# Shaping a nanobody against a Bacillales phospholipase

The nanobody covers a surface of this Bacillales phospholipase where helices meet loops, with exposed hydrophobic side chains lying beside charged ones. All structures and binding effects here come from modelling and await experimental testing.

Target sequence: MATSEERGLPSCIFPGYKYCGPNCSGPGAPTNSVDNCCRKHDHCLERGGSPCKCDTNFINCLRSKMDPHTLMGRQAALMYGFMKMRIMRTCGGSNSSQNEKRRFW

Starting nanobody: QVQLQESGGGLVQAGGSLRLSCTTSGFTSSIGLLSWFRQAPGEEREFVGAIFPSFNYPYYADSVKGRFTISRDNAKNTFYLQMNSLKTEDTAVYYCAALQDPVRSSSGGYYWGQGTQVTVSS

Modelled complex:
């Protein structure tokens, strides 16, 4: 089993981005405003912010940048969709306990 | 342990089609992002496309958009890369790779498969 660090490949989830994804933390200016949302999220966690608060701020940052007509806007929509699913789990989201009961029969 | 295994590579003529498979096992939690990469001889490894499995939403590099499609089987342990209208420049070793958390910088990196060769002849 090889880790991504062993191969030197970038771990950013979108080509050209600098702050979105594991082991994806710069250096330099963010590539675009969606990448800057990722940088702010990294910073929130580094300063000891709660995962729920940091994730909520990230979702709010992404919401205004979603746009089906641009590459950046579609990338924002993808991360927004993923984060909406995660925040349900990390912030004590609404339906997780019912689903867990059904899974753990 | 976590394993990814690609299959379905081979030799195909330009304009043809090929479907690659990536079988996943050993994950203790759901996969957050499943990606395909490729590497031609003497080139850096290149992003091809990825899928967010939890909401079945794929995205692609510009060079393959409209020609390649990523999907997942009903059992959710196999991912596919359908490659249509193949060109000689698509010749490469294709790798699948998985992230459990594509957002957190501290979550570690990709788990990689071994790769499968795709050769497109003119």
């Amino acid at each position: 089993m090889a880790t991504s660090e062993e191969r030197g490949l970038p771990s950013c989830i979108f080509p050209g981005y600098k702050y979105c994804g594991p082991n994806c933390s710069g250096p330099g200016a963010p590539t675009n405003s969606v990448d800057n949302c990722c940088r702010k999220h990294d910073h929130c966690l580094e300063r000891g912010g709660s995962p729920c608060k940091c994730d909520t701020n990230f979702i709010n940052c992404l919401r205004s940048k979603m746009d089906p007509h641009t590459l950046m806007g579609r990338q924002a929509a993808l991360m927004y969709g993923f984060m909406k699913m995660r925040i349900m789990r990390t912030c004590g989201g609404s339906n997780s306990s019912q689903n867990e009961k059904r899974r753990f029969w | 342990q976590v394993q990814l295994q690609e299959s379905g590579g081979g030799l195909v003529q330009a304009g043809g089609s090929l479907r690659l498979s990536c079988t996943t096992s050993g994950f203790t939690s759901s996969i957050g992002l499943l990606s395909w990469f490729r590497q031609a001889p003497g080139e850096e490894r290149e992003f091809v496309g990825a899928i967010f499995p939890s909401f079945n939403y794929p995205y692609y590099a510009d060079s393959v958009k409209g020609r390649f499609t990523i999907s997942r089987d009903n059992a959710k342990n196999t991912f596919y890369l359908q490659m249509n209208s193949l060109k000689t420049e698509d010749t490469a070793v294709y790798y699948c790779a998985a992230l459990q958390d594509p957002v957190r910088s501290s979550s570690g990196g990709y788990y990689w498969g071994q790769g499968t060769q795709v050769t497109v002849s003119s």

Numbering is sequential along each chain and follows no antibody scheme. The nanobody's binding loops are CDR1, CDR2 and CDR3. Each variant is built on, and compared with, the best design so far, called the reference.

Variant 1. Applied to the starting design, serine 105 to arginine and glycine 108 to alanine favor predicted binding. In CDR3, Ser105 makes a backbone hydrogen bond with target Asn23. The longer, positive arginine instead lies against target Ser25, Asp42 and Glu46, forming a salt bridge with the last, while Ala108 only grazes the surface. Charge pairing plausibly explains the gain, though neither mutation is tested alone. Both carry forward.

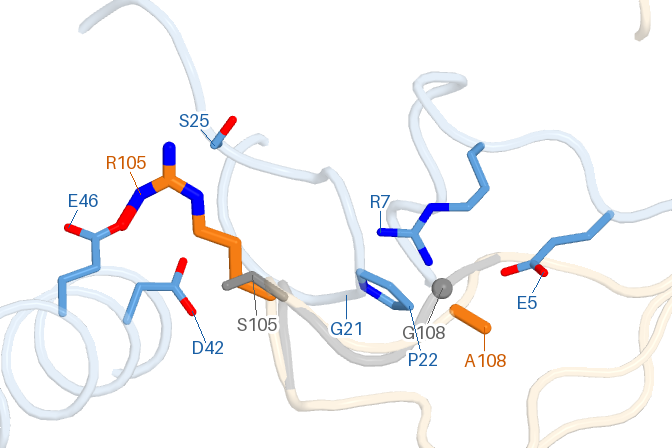
Serine 105 to arginine and glycine 108 to alanine, with old side chains gray, new ones orange, and target residues including Ser25, Asp42 and Glu46 blue. Throughout, dashed lines are the polar contacts of just the one model drawn; the text counts only contacts that most of the models share.

Variant 2. Carrying proline 58 to alanine and proline 102 to isoleucine, the binder improves on the reference in predicted binding. Position 58, in CDR2, has no lasting target contact either way. In CDR3, Ile102 keeps proline's contacts with target Ile13 and Phe82, adds Met79 and makes a backbone hydrogen bond with Gly21 as the pose shifts. Isoleucine's hydrophobic reach and backbone NH, which proline lacks, may both help. This becomes the reference.

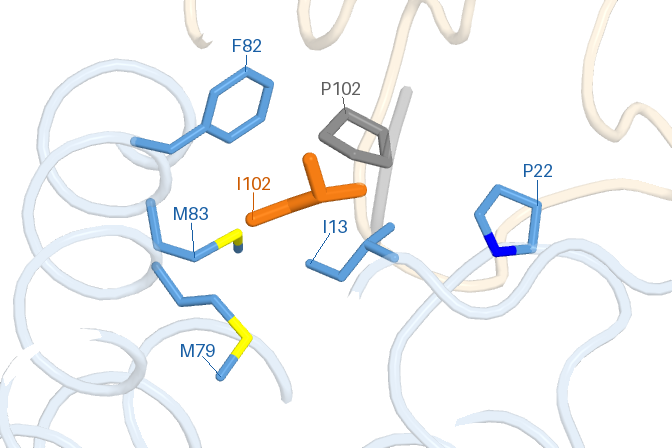
Proline 102 to isoleucine, with target Ile13, Met79 and Phe82.

Variant 3. Grafting tyrosine 57 to leucine and isoleucine 102 to proline onto the reference greatly loosens its modelled grip. In CDR2, Leu57 meets target Leu78 just as tyrosine does. Pro102 gives up target Met79 and the Gly21 hydrogen bond, the pose shifts, and binder Phe52 leaves target Phe14. Either mutation could contribute to the loss.

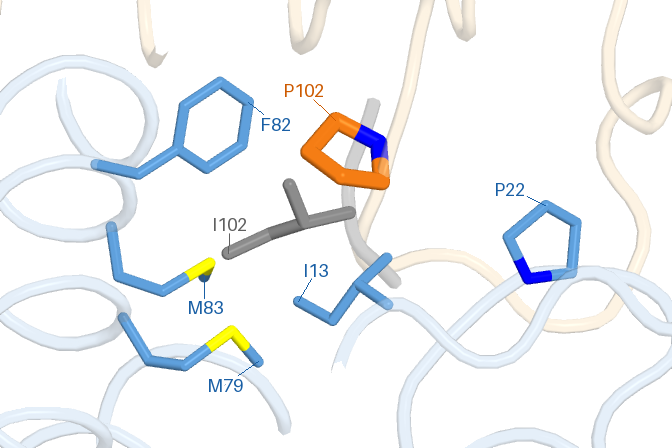
Isoleucine 102 to proline, with target Ile13, Met79 and Phe82.

Variant 4. Applied together, phenylalanine 55 to isoleucine, isoleucine 102 to proline and alanine 108 to glycine disfavor predicted binding. Position 55, in CDR2, keeps target Gly81 but trades Phe82 for Leu78. Pro102 retains only target Phe82, and position 108 stays peripheral. Binder Val103 gains hydrophobic contacts in the shifted pose, apparently without making up the difference.

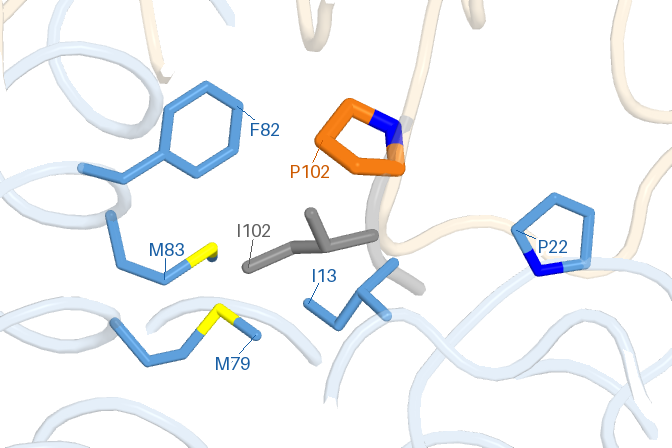
Isoleucine 102 to proline, beside target Met79, Phe82 and Met83.

Variant 5. With serine 54 to valine and tyrosine 57 to leucine, the binder is severely impaired in predicted binding. In the reference CDR2, Ser54 has no stable partner and Tyr57 rests on target Leu78. The variant cannot be placed reliably, so its contacts are unknown. It shares Leu57 with variant 3, suggesting that losing the broad aromatic ring is costly in this setting.

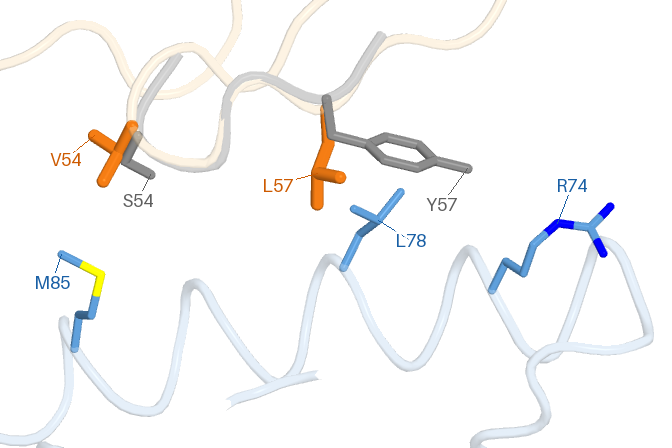
Serine 54 to valine and tyrosine 57 to leucine, laid onto the reference pose near target Arg74, Leu78 and Met85.

Variant 6. Introducing glutamine 100 to arginine, isoleucine 102 to proline and alanine 108 to glutamate loosens the modelled grip. Neither new CDR3 charge finds a partner: Arg100, like glutamine, just brushes target Phe82, and Glu108 loses alanine's faint contacts. Pro102 again forfeits target Met79 and Gly21. The shifted pose also puts binder Arg104 near target Arg86, where like charges may repel.

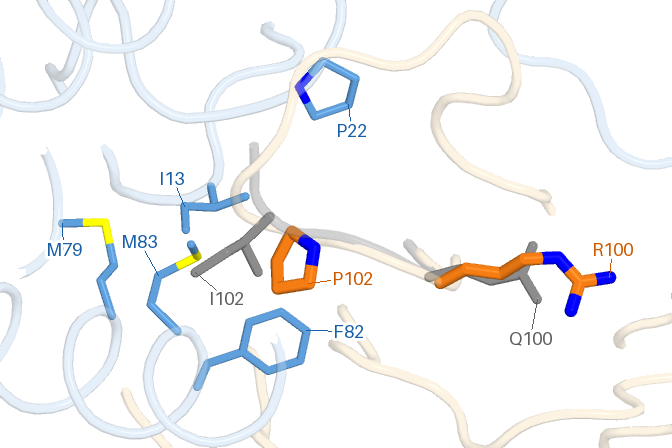
Glutamine 100 to arginine and isoleucine 102 to proline, with target Ile13, Met79 and Phe82.

Variant 7. Applied to the reference, isoleucine 102 to proline and alanine 108 to glycine disfavor computed binding. Proline keeps target Ile13 and Phe82 but loses Met79 and the Gly21 hydrogen bond, while the salt bridge to target Asp55 passes from binder Arg105 to Arg104. Position 108 hardly engages the target, making proline the more visible suspect, although glycine may also slacken the loop.

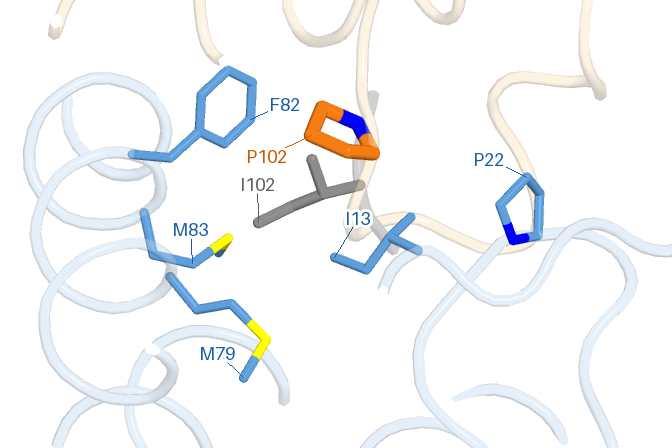
Isoleucine 102 to proline, near target Ile13, Pro22 and Phe82.

Variant 8. Carrying serine 54 to valine, tyrosine 57 to leucine and isoleucine 102 to proline, the binder falls far below the reference in predicted binding. No trustworthy pose shows what becomes of the contacts with target Leu78, Met79 and Gly21. Only Val54 separates this from variant 3, which can still be placed, hinting that the branched side chain unsettles CDR2.

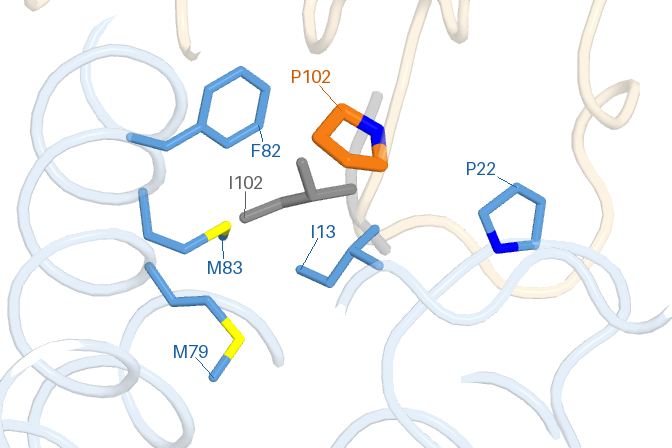
Isoleucine 102 to proline, with target Ile13, Met79 and Met83.

Variant 9. Grafting aspartate 101 to glutamate and serine 106 to aspartate onto CDR3 sharply weakens the predicted grip. In the reference, Asp101 forms a salt bridge with target Arg86, and Ser106 has no persistent contact. The variant's placement is uncertain. Glutamate keeps the charge but may be too long for that bridge, or the added acid at 106 may be unwelcome near the target's acidic patch.

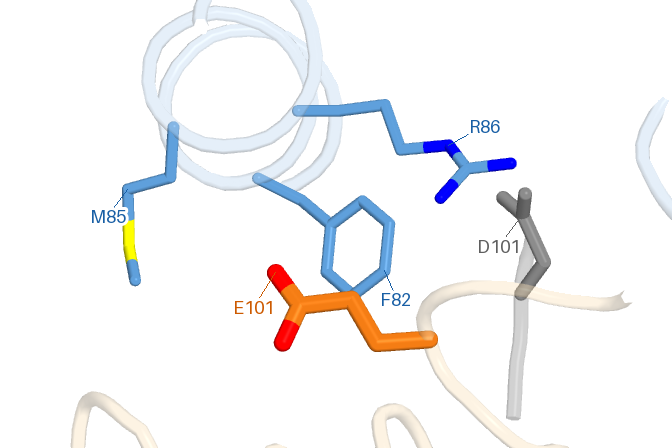
Aspartate 101 to glutamate, laid onto the reference pose near target Phe82, Met85 and Arg86.

Variant 10. Applied together, leucine 33 to tryptophan and tyrosine 111 to aspartate strongly disfavor predicted binding. Leu33 in CDR1 normally sits against target Ile13, and Tyr111 in CDR3 against target Ser4. With no dependable model of the new complex, crowding by tryptophan and loss of the tyrosine ring both remain possible causes.

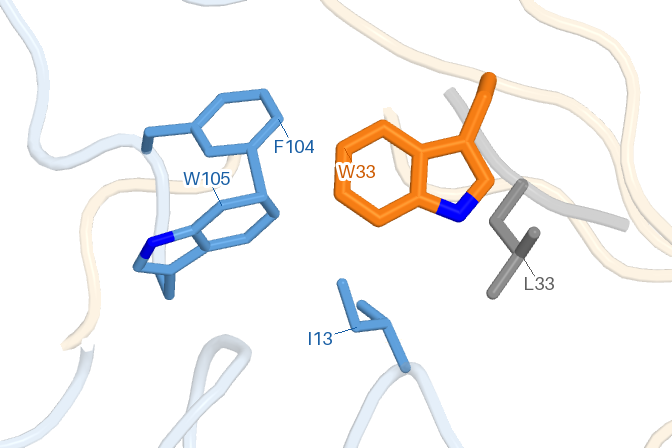
Leucine 33 to tryptophan, with target Ile13, Phe104 and Trp105.

Variant 11. With phenylalanine 55 to tyrosine and glycine 109 to isoleucine, the binder is greatly impaired in computed binding. The reference lays Phe55 over target Gly81 and Phe82, while Gly109 in CDR3 skims target Ser11, Pro22 and Asn23. No convincing pose emerges. A hydroxyl may suit the nonpolar site poorly, or the loop may need glycine's small size and backbone freedom.

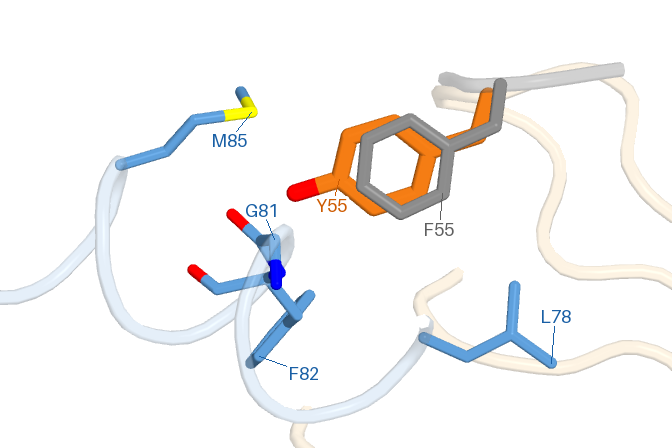
Phenylalanine 55 to tyrosine, with target Leu78, Gly81 and Phe82.

Variant 12. Introducing glycine 32 to isoleucine, glycine 109 to glutamine and tyrosine 111 to asparagine loosens the predicted grip. In CDR1, Ile32 turns a glancing contact with target Phe82 into proper packing. However, Asn111 loses target Ser4, and Gln109 keeps only a light touch on Pro22. The CDR3 losses may outweigh the added packing.

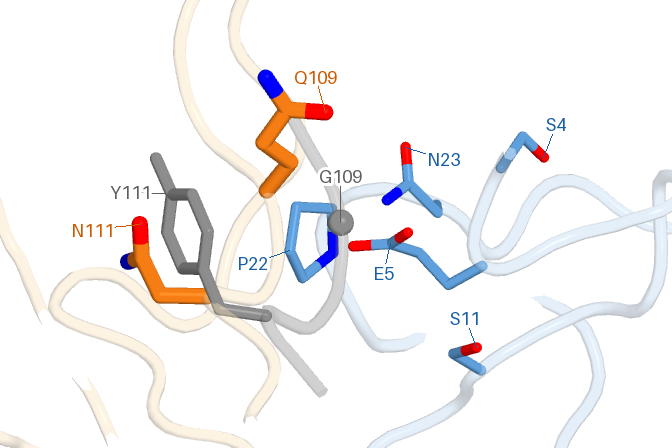
Glycine 109 to glutamine and tyrosine 111 to asparagine, with target Ser4, Ser11 and Pro22.

Variant 13. Applied to the reference, tyrosine 59 to leucine, aspartate 101 to tryptophan and valine 103 to leucine heavily disfavor modelled binding. Leucine lacks the hydroxyl that lets Tyr59, in CDR2, hydrogen-bond to the backbone of target Ile13, and tryptophan cannot form Asp101's salt bridge. Enlarging Val103 may spoil its fit against target His41, Phe58 and Met83. The pose is unresolved, and these explanations cannot be separated.

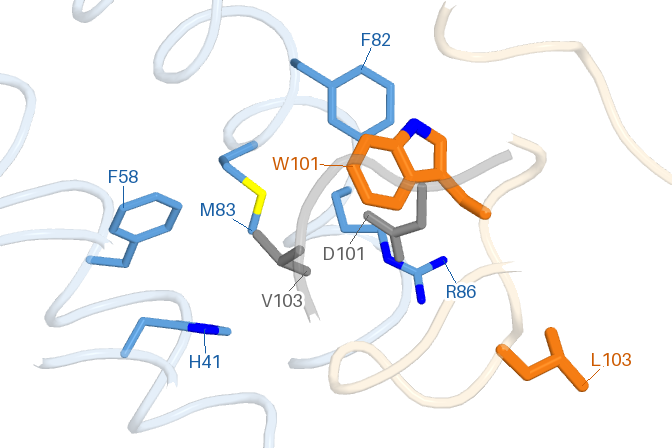
Aspartate 101 to tryptophan and valine 103 to leucine, laid onto the reference pose near target Phe58, Met83 and Arg86.

Variant 14. Carrying phenylalanine 55 to isoleucine, tyrosine 57 to leucine and isoleucine 102 to proline, the binder improves in predicted binding. Ile55 keeps target Gly81 and Phe82, Leu57 keeps Leu78, and Pro102 retains only Phe82. As the pose shifts, binder Tyr59 gains target Leu78 and binder Val103 gains target Phe82. Variant 3 makes those gains too and differs only at position 55, so Ile55 is decisive here, although the contacts do not explain why. It brings no such rescue in variant 4, suggesting that Ile55 and Leu57 work as a pair. All three mutations enter the reference.

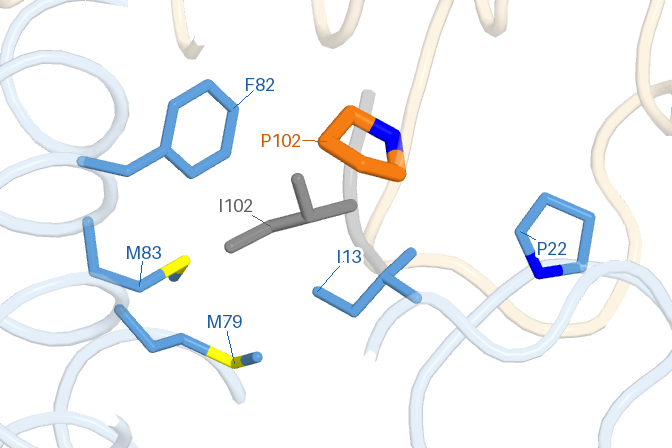
Isoleucine 102 to proline, beside target Ile13, Met79 and Phe82.

Variant 15. Grafting isoleucine 55 to phenylalanine, serine 106 to proline and alanine 108 to glycine onto this reference greatly loosens its predicted grip. Phe55 adds target Met85 to isoleucine's contacts, yet recreates the pairing with Leu57 seen in variant 3. Positions 106 and 108 remain largely out of contact, but binder Arg105 loses its backbone hydrogen bond with target Asn23, perhaps because proline and glycine reshape CDR3.

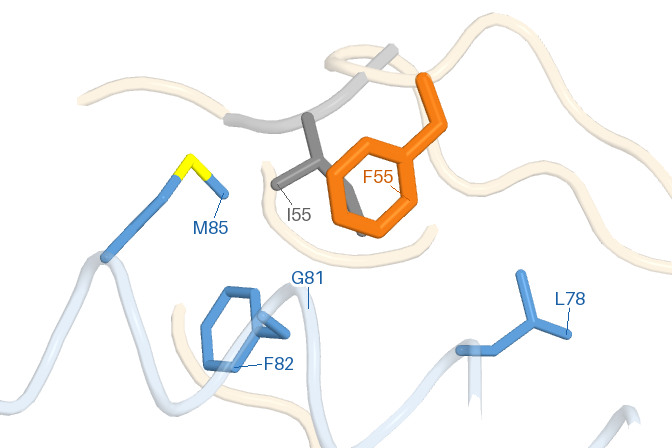
Isoleucine 55 to phenylalanine, with target Gly81, Phe82 and Met85.

Variant 16. Applied together, phenylalanine 52 to valine and glycine 109 to isoleucine strongly disfavor predicted binding. Val52 in CDR2 still reaches target Leu78 and Phe82, while Ile109 loses glycine's light contacts. The pose shifts, breaking binder Tyr59's hydrogen bond and parting Ile55 from target Phe82 and Val103 from target Phe58. Either less bulk at 52 or more at 109 could misalign the loops.

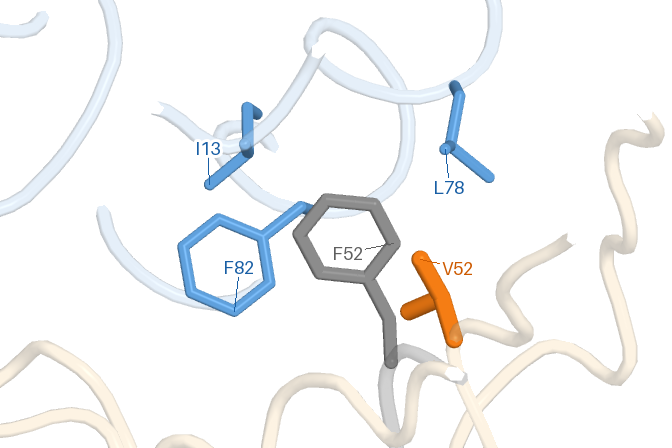
Phenylalanine 52 to valine, with target Ile13, Leu78 and Phe82.

The best design is variant 14, which has a confidently modelled interface and is predicted to bind far better than the start. It carries Ile55, Leu57, Ala58, Arg105 and Ala108, with the original proline back at 102.

Final sequence: QVQLQESGGGLVQAGGSLRLSCTTSGFTSSIGLLSWFRQAPGEEREFVGAIFPSINLAYYADSVKGRFTISRDNAKNTFYLQMNSLKTEDTAVYYCAALQDPVRRSSAGYYWGQGTQVTVSS

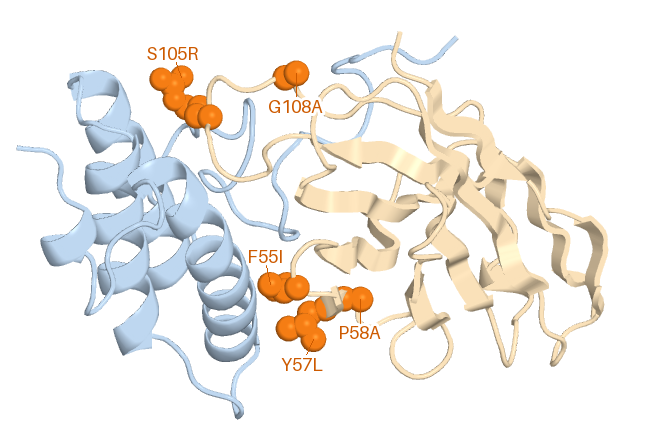
The final complex, with the target pale blue, the binder pale orange and side chains that differ from the start as orange spheres.

The predictions favor hydrophobic cover over target Leu78, Gly81, Phe82 and Met83, supplied by an aromatic binder Phe52 and aliphatic Ile55, Leu57, Pro102 and Val103. These choices depend on one another: isoleucine appears preferable at 102 while 55 and 57 are aromatic, but proline serves alongside Ile55 and Leu57. On the target's loops, binder Leu33, Phe47 and Leu99 cover Ile13, Pro15 and Pro22, respectively.

Around this core, the models favor matched polar groups: binder Tyr59 for the backbone of target Ile13, a short acid at 101 for target Arg86, and a long positive side chain at 105 for target Glu46. They disfavor Leu57 alongside Phe55, as well as variants that replace Asp101, enlarge Gly109 or Leu33, shrink Phe52, or put valine at 54 or glycine at 108. Those mutations come in groups, so each is a caution whose individual cost remains uncertain.